# A helical minibinder on a PadR-like regulator

The surface covered by the binder is broad and mostly helical, with exposed aromatic and aliphatic side chains lying among charged ones. It belongs to a PadR-like family transcriptional regulator from Methanomicrobia, and the sequence used may be just one domain of that protein.

Target sequence: MKEVWKFAPENGKERGFLTILILHSLDREPKSGYDLLKEIEEKTNGAWVPNKGTLYPILKSLEEEGQIQVKEIGKRSKRIYELTDSGRQTISDLRDKKEVSEARVNFFKKMHLEIFGEENISFINLMMDMRFYVEDLPAEKKEKAIGMISSTFEEIKRL

Starting binder, 82 residues: PPSSVSEIKERLLDFFPSAVSEYFGDDDDDIEDAIKFFFAKVGLSLEEVESVDDDDENAFEILLLLSLAIFSFLNFVDNILQ

Structure prediction before any mutation:
């Protein structure tokens, strides 16, 4: 019998992807609902933004549950949210699943190897590492990094 | 038999929603939002994935992007678990 991959919260309430995305973003810095939408739009290059009718009810629910709170009300009555200690604990509790997550990652790496082959695996891993690292760089450094990658690619073509 | 594009696509599309569900629960709309987010991050559209087959000259690129979307999701989870 094949064991089903399970990652269930040990501390009660299940949290959806968008909820965790919001909590994770607020853990890095306080911001408004508009700032959250803008951040997601930027990270997806405009290809996807959550429905406002989904995001704002989640913020309201998190505030009612004591997971986030209003840090300040800015200009134009903009509500700036921050995590409470309970919200930080919700993120911290996910860390208890690290070993289960590692098994899931290893399962996928094996599948990826079967699909794309052993001879390509180190190259594909390098490409993915570069993509994700460069994606997180500030705009000035990102432009420089892309230039470096482009120059290296031109040199590889001459092999 | 050797894996076809359709078989590879099916394996990846069986894995991705299942993994999202196991980390974040079974709400279909939330799972769809997660998949759309990670597709968008790697420049992949749902239409490209739905239409790809053995005859598509771009099949390898599309399947690679689908795999990268899944890796992007797993990295997101790993960063939260740090």
């Amino acid at each position: 019998m094949k064991e089903v991959w399970k990652f269930a919260p040990e501390n009660g309430k299940e949290r959806g992807f968008l909820t965790i995305l919001i909590l994770h973003s607020l853990d890095r810095e306080p911001k408004s609902g508009y700032d959250l939408l803008k951040e997601i739009e930027e990270k997806t290059n405009g290809a996807w933004v959550p429905n406002k009718g989904t995001l704002y009810p989640i913020l309201k629910s998190l505030e009612e549950e004591g997971q986030i709170q209003v840090k300040e009300i800015g200009k134009r009555s903009k509500r700036i949210y921050e995590l409470t200690d309970s919200g930080r604990q919700t993120i911290s509790d996910l860390r208890d699943k690290k070993e289960v997550s590692e098994a899931r990652v290893n399962f996928f790496k094996k599948m990826h190897l079967e699909i794309f082959g052993e001879e390509n695996i180190s190259f594909i891993n390098l490409m993915m590492d570069m993509r994700f690292y460069v994606e997180d760089l500030p705009a000035e450094k990102k432009e420089k990094a892309i230039g470096m990658i482009s120059s290296t690619f031109e040199e590889i073509k001459r092999l | 038999p050797p894996s076809s594009v359709s078989e590879i696509k099916e394996r990846l599309l069986d894995f991705f929603p299942s993994a999202v569900s196991e980390y974040f629960g079974d709400d279909d709309d939330d799972i769809e939002d997660a998949i759309k987010f990670f597709f968008a991050k790697v420049g992949l559209s749902l239409e490209e994935v739905e239409s790809v087959d053995d005859d598509d000259e771009n099949a390898f690129e599309i399947l690679l992007l689908l795999s990268l979307a899944i890796f992007s999701f797993l990295n997101f989870v790993d960063n939260i678990l740090q």

The binder meets the target through its helices 1, 2 and 4. Each candidate is built on the template, meaning the best design so far, and compared with it. All structures and binding changes here are computational predictions, not experimental observations.

## Helix 2 and the C-terminal end

Introduce E7L/S21K/D33E and the prediction is a steep decline in binding. Binder E7 and S21, in helix 1, have no steady target partner, while D33 in helix 2 rests against target W48. The candidate cannot be placed reliably on the target, so there are no new contacts to explain the drop.

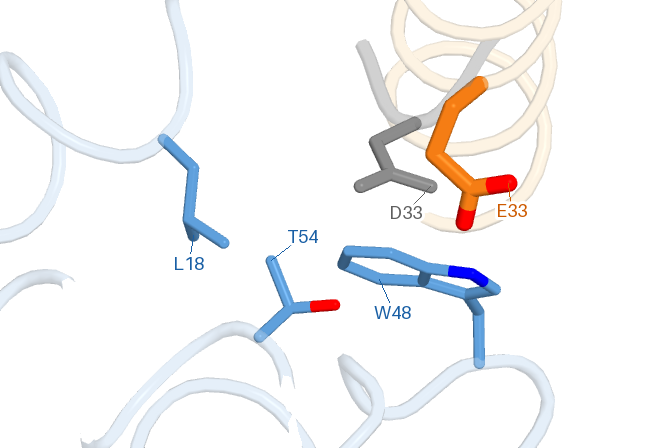
D33E, overlaid on the template's pose near target L18, W48 and T54, with the old side chain gray, the new one orange and target residues blue. In every panel, a dashed line is a polar contact in that particular model; the text follows the consensus of the predictions, so the two can differ.

Binding is evaluated for F71L/L81A, which hurts it in the model. In helix 4, binder F71 spans target F108, K109, H112, M128 and F132, whereas leucine reaches only F108 and M128. Alanine at 81 trades target L94 for K98. A broad ring plausibly fills the site at 71 better, though either mutation could be responsible.

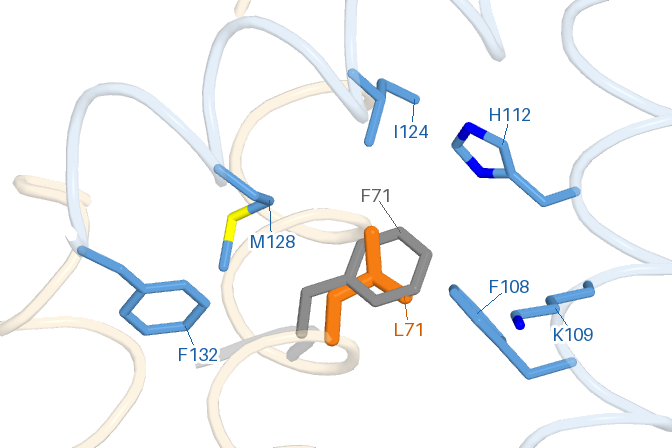
F71L among target F108, K109, H112, M128 and F132.

The F37I/L68F variant is expected to bind far more weakly than the template. Binder F37 lies among target F17, L21, I40, T44 and W48, and isoleucine gives up L21 and I40. Position 68 in helix 4 touches target M128 with either side chain. The contacts point toward an underfilled hydrophobic pocket at 37, although the added bulk at 68 may also cost something.

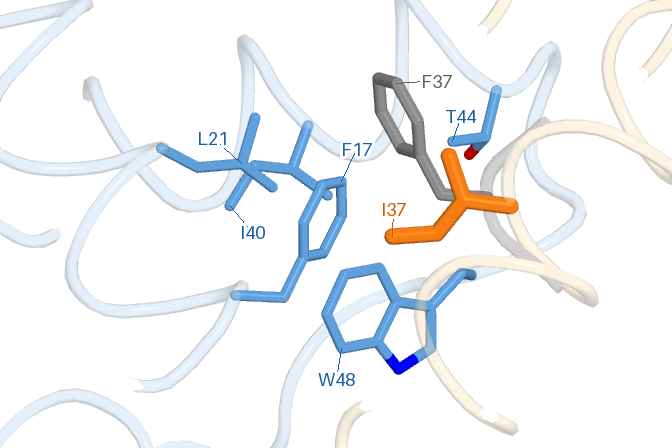
F37I with target F17, L21, I40, T44 and W48.

Here is the call for Q82N: predicted binding is flat. The binder's terminal residue exchanges a backbone hydrogen bond to target R95 for a hydrogen bond to K98. One polar link seems about as useful as the other.

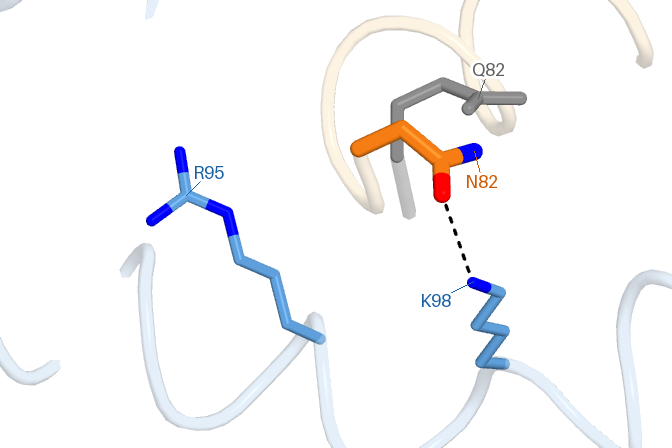
Q82N beside target R95 and K98.

Introduce D33R/F37V/V42W, all in helix 2, and modelled binding declines. Arginine at 33 still leans on target W48, and tryptophan at 42 lies against target R131 and F132, where valine only grazes R131. Valine at 37, like isoleucine, falls short of target L21 and I40. That shared loss suggests the pocket needs phenylalanine's reach, though neither candidate tests it alone.

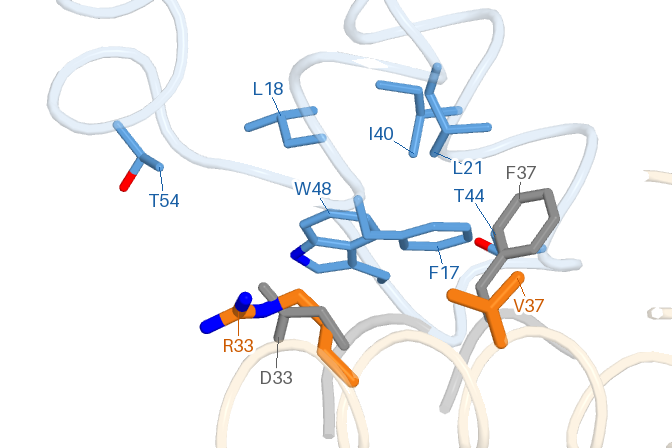
F37V and D33R near target F17, L21, I40, T44 and W48.

## Helix 1 and the flanks of helix 4

When E22L/K36H/I70Q is evaluated, the mutations hurt predicted binding. Leucine at 22 in helix 1 touches target V100 and R104 but cannot keep the glutamate's salt bridge to R104. Binder H36 stays on target W48 and Q70 on target F108, the latter placing a polar amide against a hydrophobic ring. The lost charge pair and this poorer match are both plausible costs.

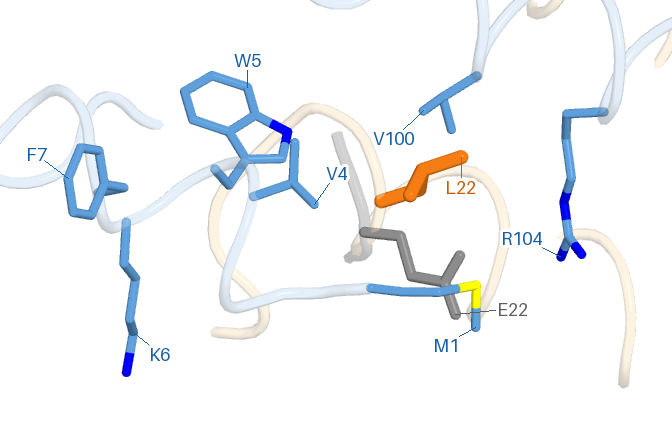
E22L near target W5, V100 and R104.

The S18Y/S72Y variant will presumably bind much more weakly than the template. Binder S18 scarcely reaches target R104, and tyrosine there meets K2 instead. Position 72 in helix 4 contacts target F132 before and after. Binder D30 loses its hydrogen bond to the backbone of target F17, but milder outcomes share that loss, so the contacts leave the size of the drop unexplained.

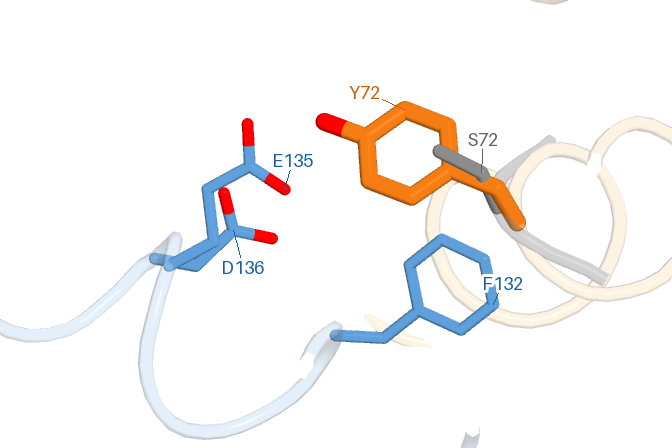
S72Y beside target F132, E135 and D136.

For Y23W/A40V/L64S, the computed call is that binding is sharply down. In the template, binder Y23 touches target F7 and hydrogen-bonds to S101, A40 sits against target T44 and A47, and L64 covers target F116 and I124. No trustworthy pose emerges for the candidate. Crowding at 23 or 40 and lost packing at 64 are all possible causes.

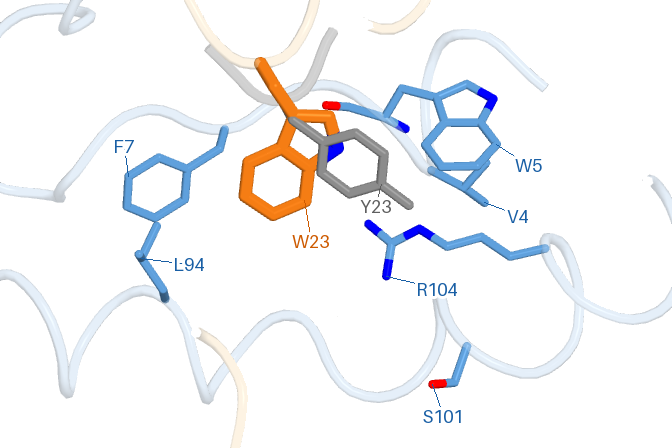
Y23W near target W5, F7, S101 and R104.

Introduce S18Y/I80V and what the model gives is a decline in binding. This time tyrosine at 18 meets target F7. Valine at 80, late in helix 4, keeps target H24 and L94 and adds I91, so local packing offers no obvious explanation. Both candidates carrying S18Y fare poorly, which casts suspicion on a bulky ring there without isolating it.

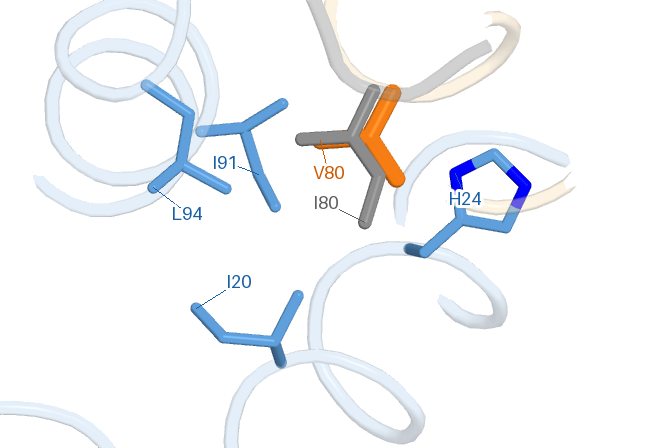
I80V among target I20, H24, I91 and L94.

Evaluation of Y23F/L64Q shows the pair helping predicted binding. Phenylalanine at 23 stays against target S101 but loses the hydrogen bond and the contact with F7. Glutamine at 64 keeps target F116 and releases I124. These contacts do not explain the gain, though they suggest that neither the tyrosine hydroxyl nor the I124 contact is essential. Both mutations enter the template.

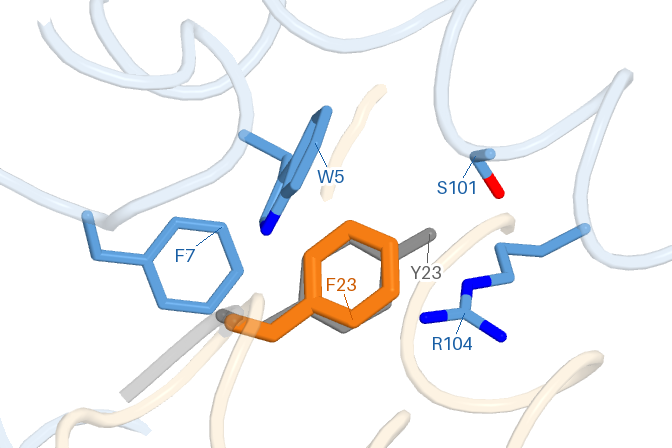
Y23F near target W5, F7, S101 and R104.

## The hydrophobic patches and the tail

The F15V/F38L/F76L variant is predicted to bind far more weakly than the template. Binder F15 in helix 1 lies across target R104, F107, F108 and M111. Binder F38 and F76 converge on target F17, with F76 also touching L21 and H24. With these rings replaced, the model finds no dependable placement, probably because smaller side chains leave gaps in both patches. Their individual shares are unknown.

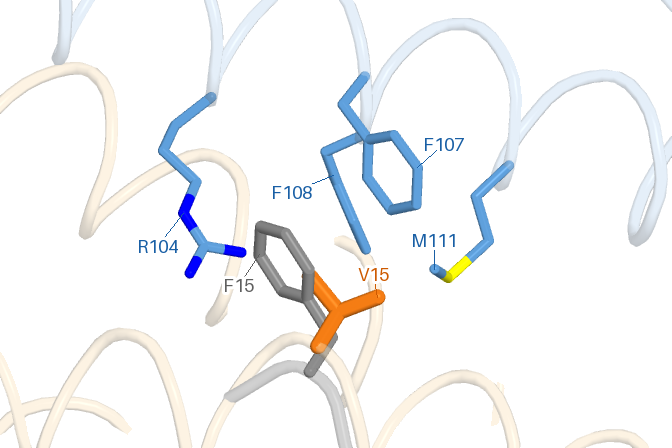
F15V, overlaid on the template's pose, with target R104, F107, F108 and M111.

Here is the prediction for L81T: binding is up. Leucine, at the end of helix 4, contacts target L94 and R95, while threonine keeps L94 and meets K97 and K98. Elsewhere, binder K41 gains a salt bridge to target E135 and a backbone hydrogen bond to R131. A small, partly polar side chain may suit this lysine-rich edge while still reaching L94, which the earlier alanine does not. L81T is carried forward.

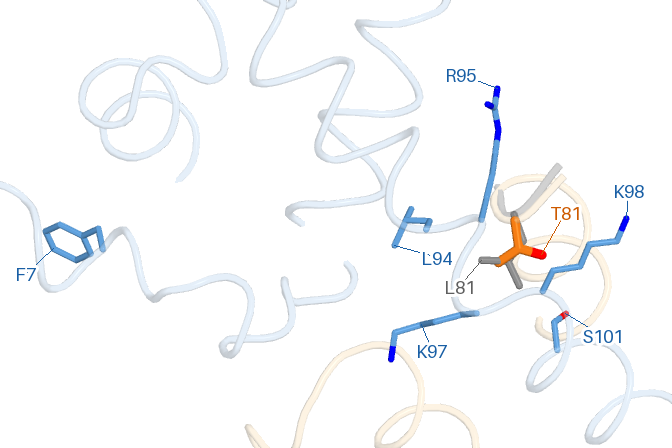
L81T near target L94, R95, K97 and K98.

Introduce L12V/F60H/Q64R and the expected result is weaker binding. In the template, binder L12 touches target F108 and I115, and F60 and Q64 touch target F116. None of the replacements holds a steady contact. The pose shifts, and binder R11 loses its salt bridge to target E114. Shortening one side chain and making the others more polar or charged may loosen the hold on this hydrophobic patch.

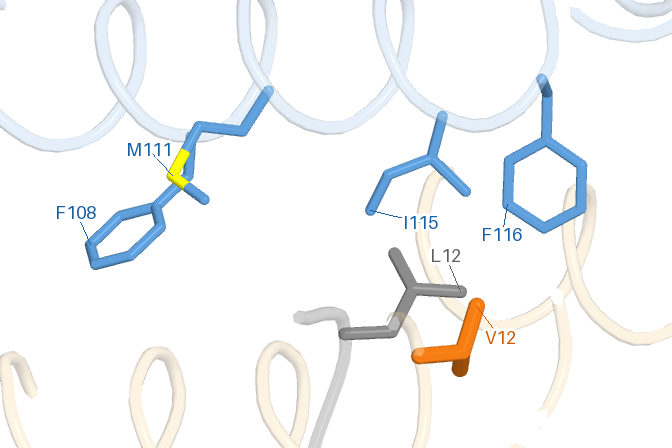
L12V near target F108, M111, I115 and F116.

Binding is computed for K41G/D78M, which neither helps nor hurts. Glycine at 41 in helix 2 keeps the backbone hydrogen bond to target R131 but forfeits the salt bridge to E135. Methionine at 78 in helix 4 settles against target S101, E102 and V105, where aspartate only brushes S101. The effects may cancel, or both may be small. The template stays as it is.

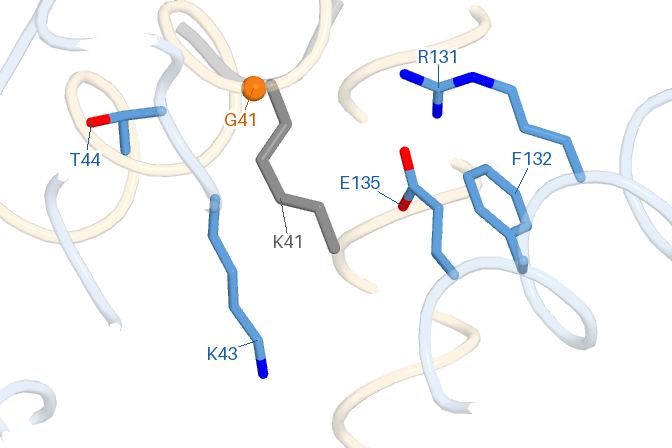
K41G near target K43, T44, R131, F132 and E135.

The S67D/Q82W variant should, by prediction, bind much more weakly than the template. Aspartate at 67 hydrogen-bonds to target H112 in place of serine's contact with F116. Tryptophan at 82 leaves target R95 for L21, H24, E39, I40 and K43, while binder L12 loses target F108 and F15 loses R104. The tail's new contacts may come at the expense of helix 1, or a charge at 67 may be poorly tolerated among hydrophobic neighbours.

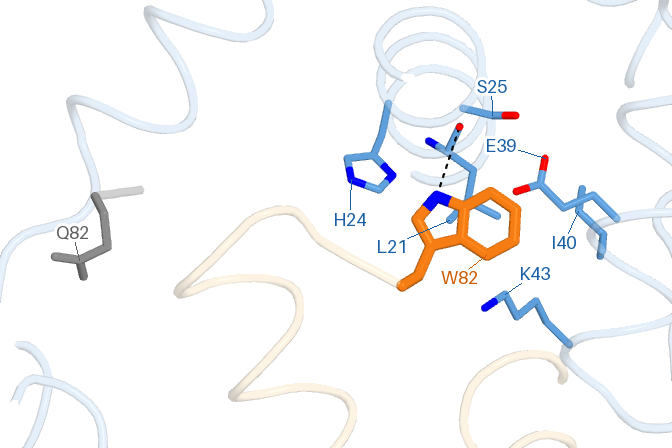
Q82W with target L21, H24, E39, I40 and K43, the template overlaid on the new pose.

## Along helix 4

The model's call for S3E/S72E/N75V is that binding is up. Binder E3, in the N-terminal loop, only grazes target I115. Glutamate at 72 swaps serine's contact with target F132 for a salt bridge to R131, which the earlier tyrosine could not form. Valine at 75 extends asparagine's F132 contact to target R131 and E135, while binder K41 loses its links to those residues. A charge pair beside a compact nonpolar group plausibly suits this mixed surface, but no mutation is isolated. All three join the template.

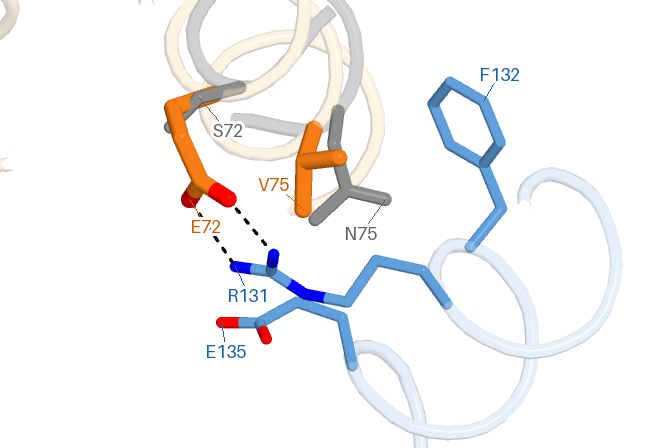
N75V and S72E with target R131, F132 and E135.

Introduce A19T/F60Q/I80L and there is no real shift in predicted binding. Threonine at 19 adds a hydrogen bond to alanine's contact with target R104. Leucine at 80 keeps target H24 and L94 and also reaches W5 and I20, while glutamine at 60 lets go of target F116. Gains may offset that loss, or the ring at 60 may matter little. The template is retained.

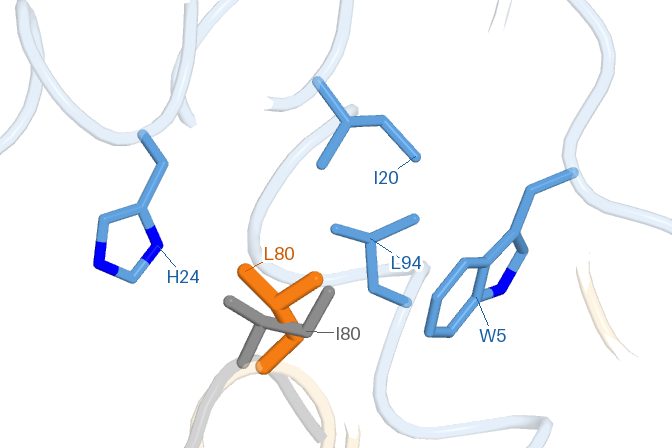
I80L among target W5, I20, H24 and L94.

## The interface as a whole

The best design carries S3E/Y23F/L64Q/S72E/N75V/L81T. It is predicted to bind far better than the starting binder, with a confidently modelled interface.

Final sequence: PPESVSEIKERLLDFFPSAVSEFFGDDDDDIEDAIKFFFAKVGLSLEEVESVDDDDENAFEILQLLSLAIFEFLVFVDNITQ

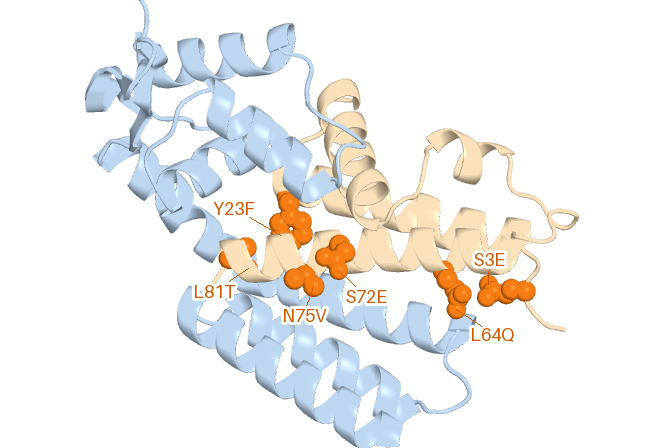
The final complex, with the target pale blue, the binder pale orange and side chains that differ from the start shown as orange spheres.

The predictions favor large hydrophobic rings at the heart of the interface. Binder F37 fills the pocket between target F17, L21, I40 and W48, with binder F38 and F76 also enclosing F17. Binder F15 and F71 both meet target F108, and binder L12 covers target M111 and I115. Every candidate that shrinks one of these side chains fares worse, though always alongside other mutations.

Around that core, the predictions favor complementary charges: binder R11 with target E114, binder E22 with target R104, and binder E72 with target R131. Threonine at binder position 81 has the clearest individual support. Phenylalanine at 23, glutamine at 64 and valine at 75 are supported only as parts of combinations.

The predictions argue for avoiding smaller aliphatic replacements of the core rings and, more tentatively, tyrosine at 18 or 72, the loss of glutamate at 22, and aspartate at 67 together with tryptophan at 82. Extra contacts at the rim do not reliably raise predicted binding, so this target appears to want its hydrophobic patches filled first, with modest polar or oppositely charged side chains at their edges.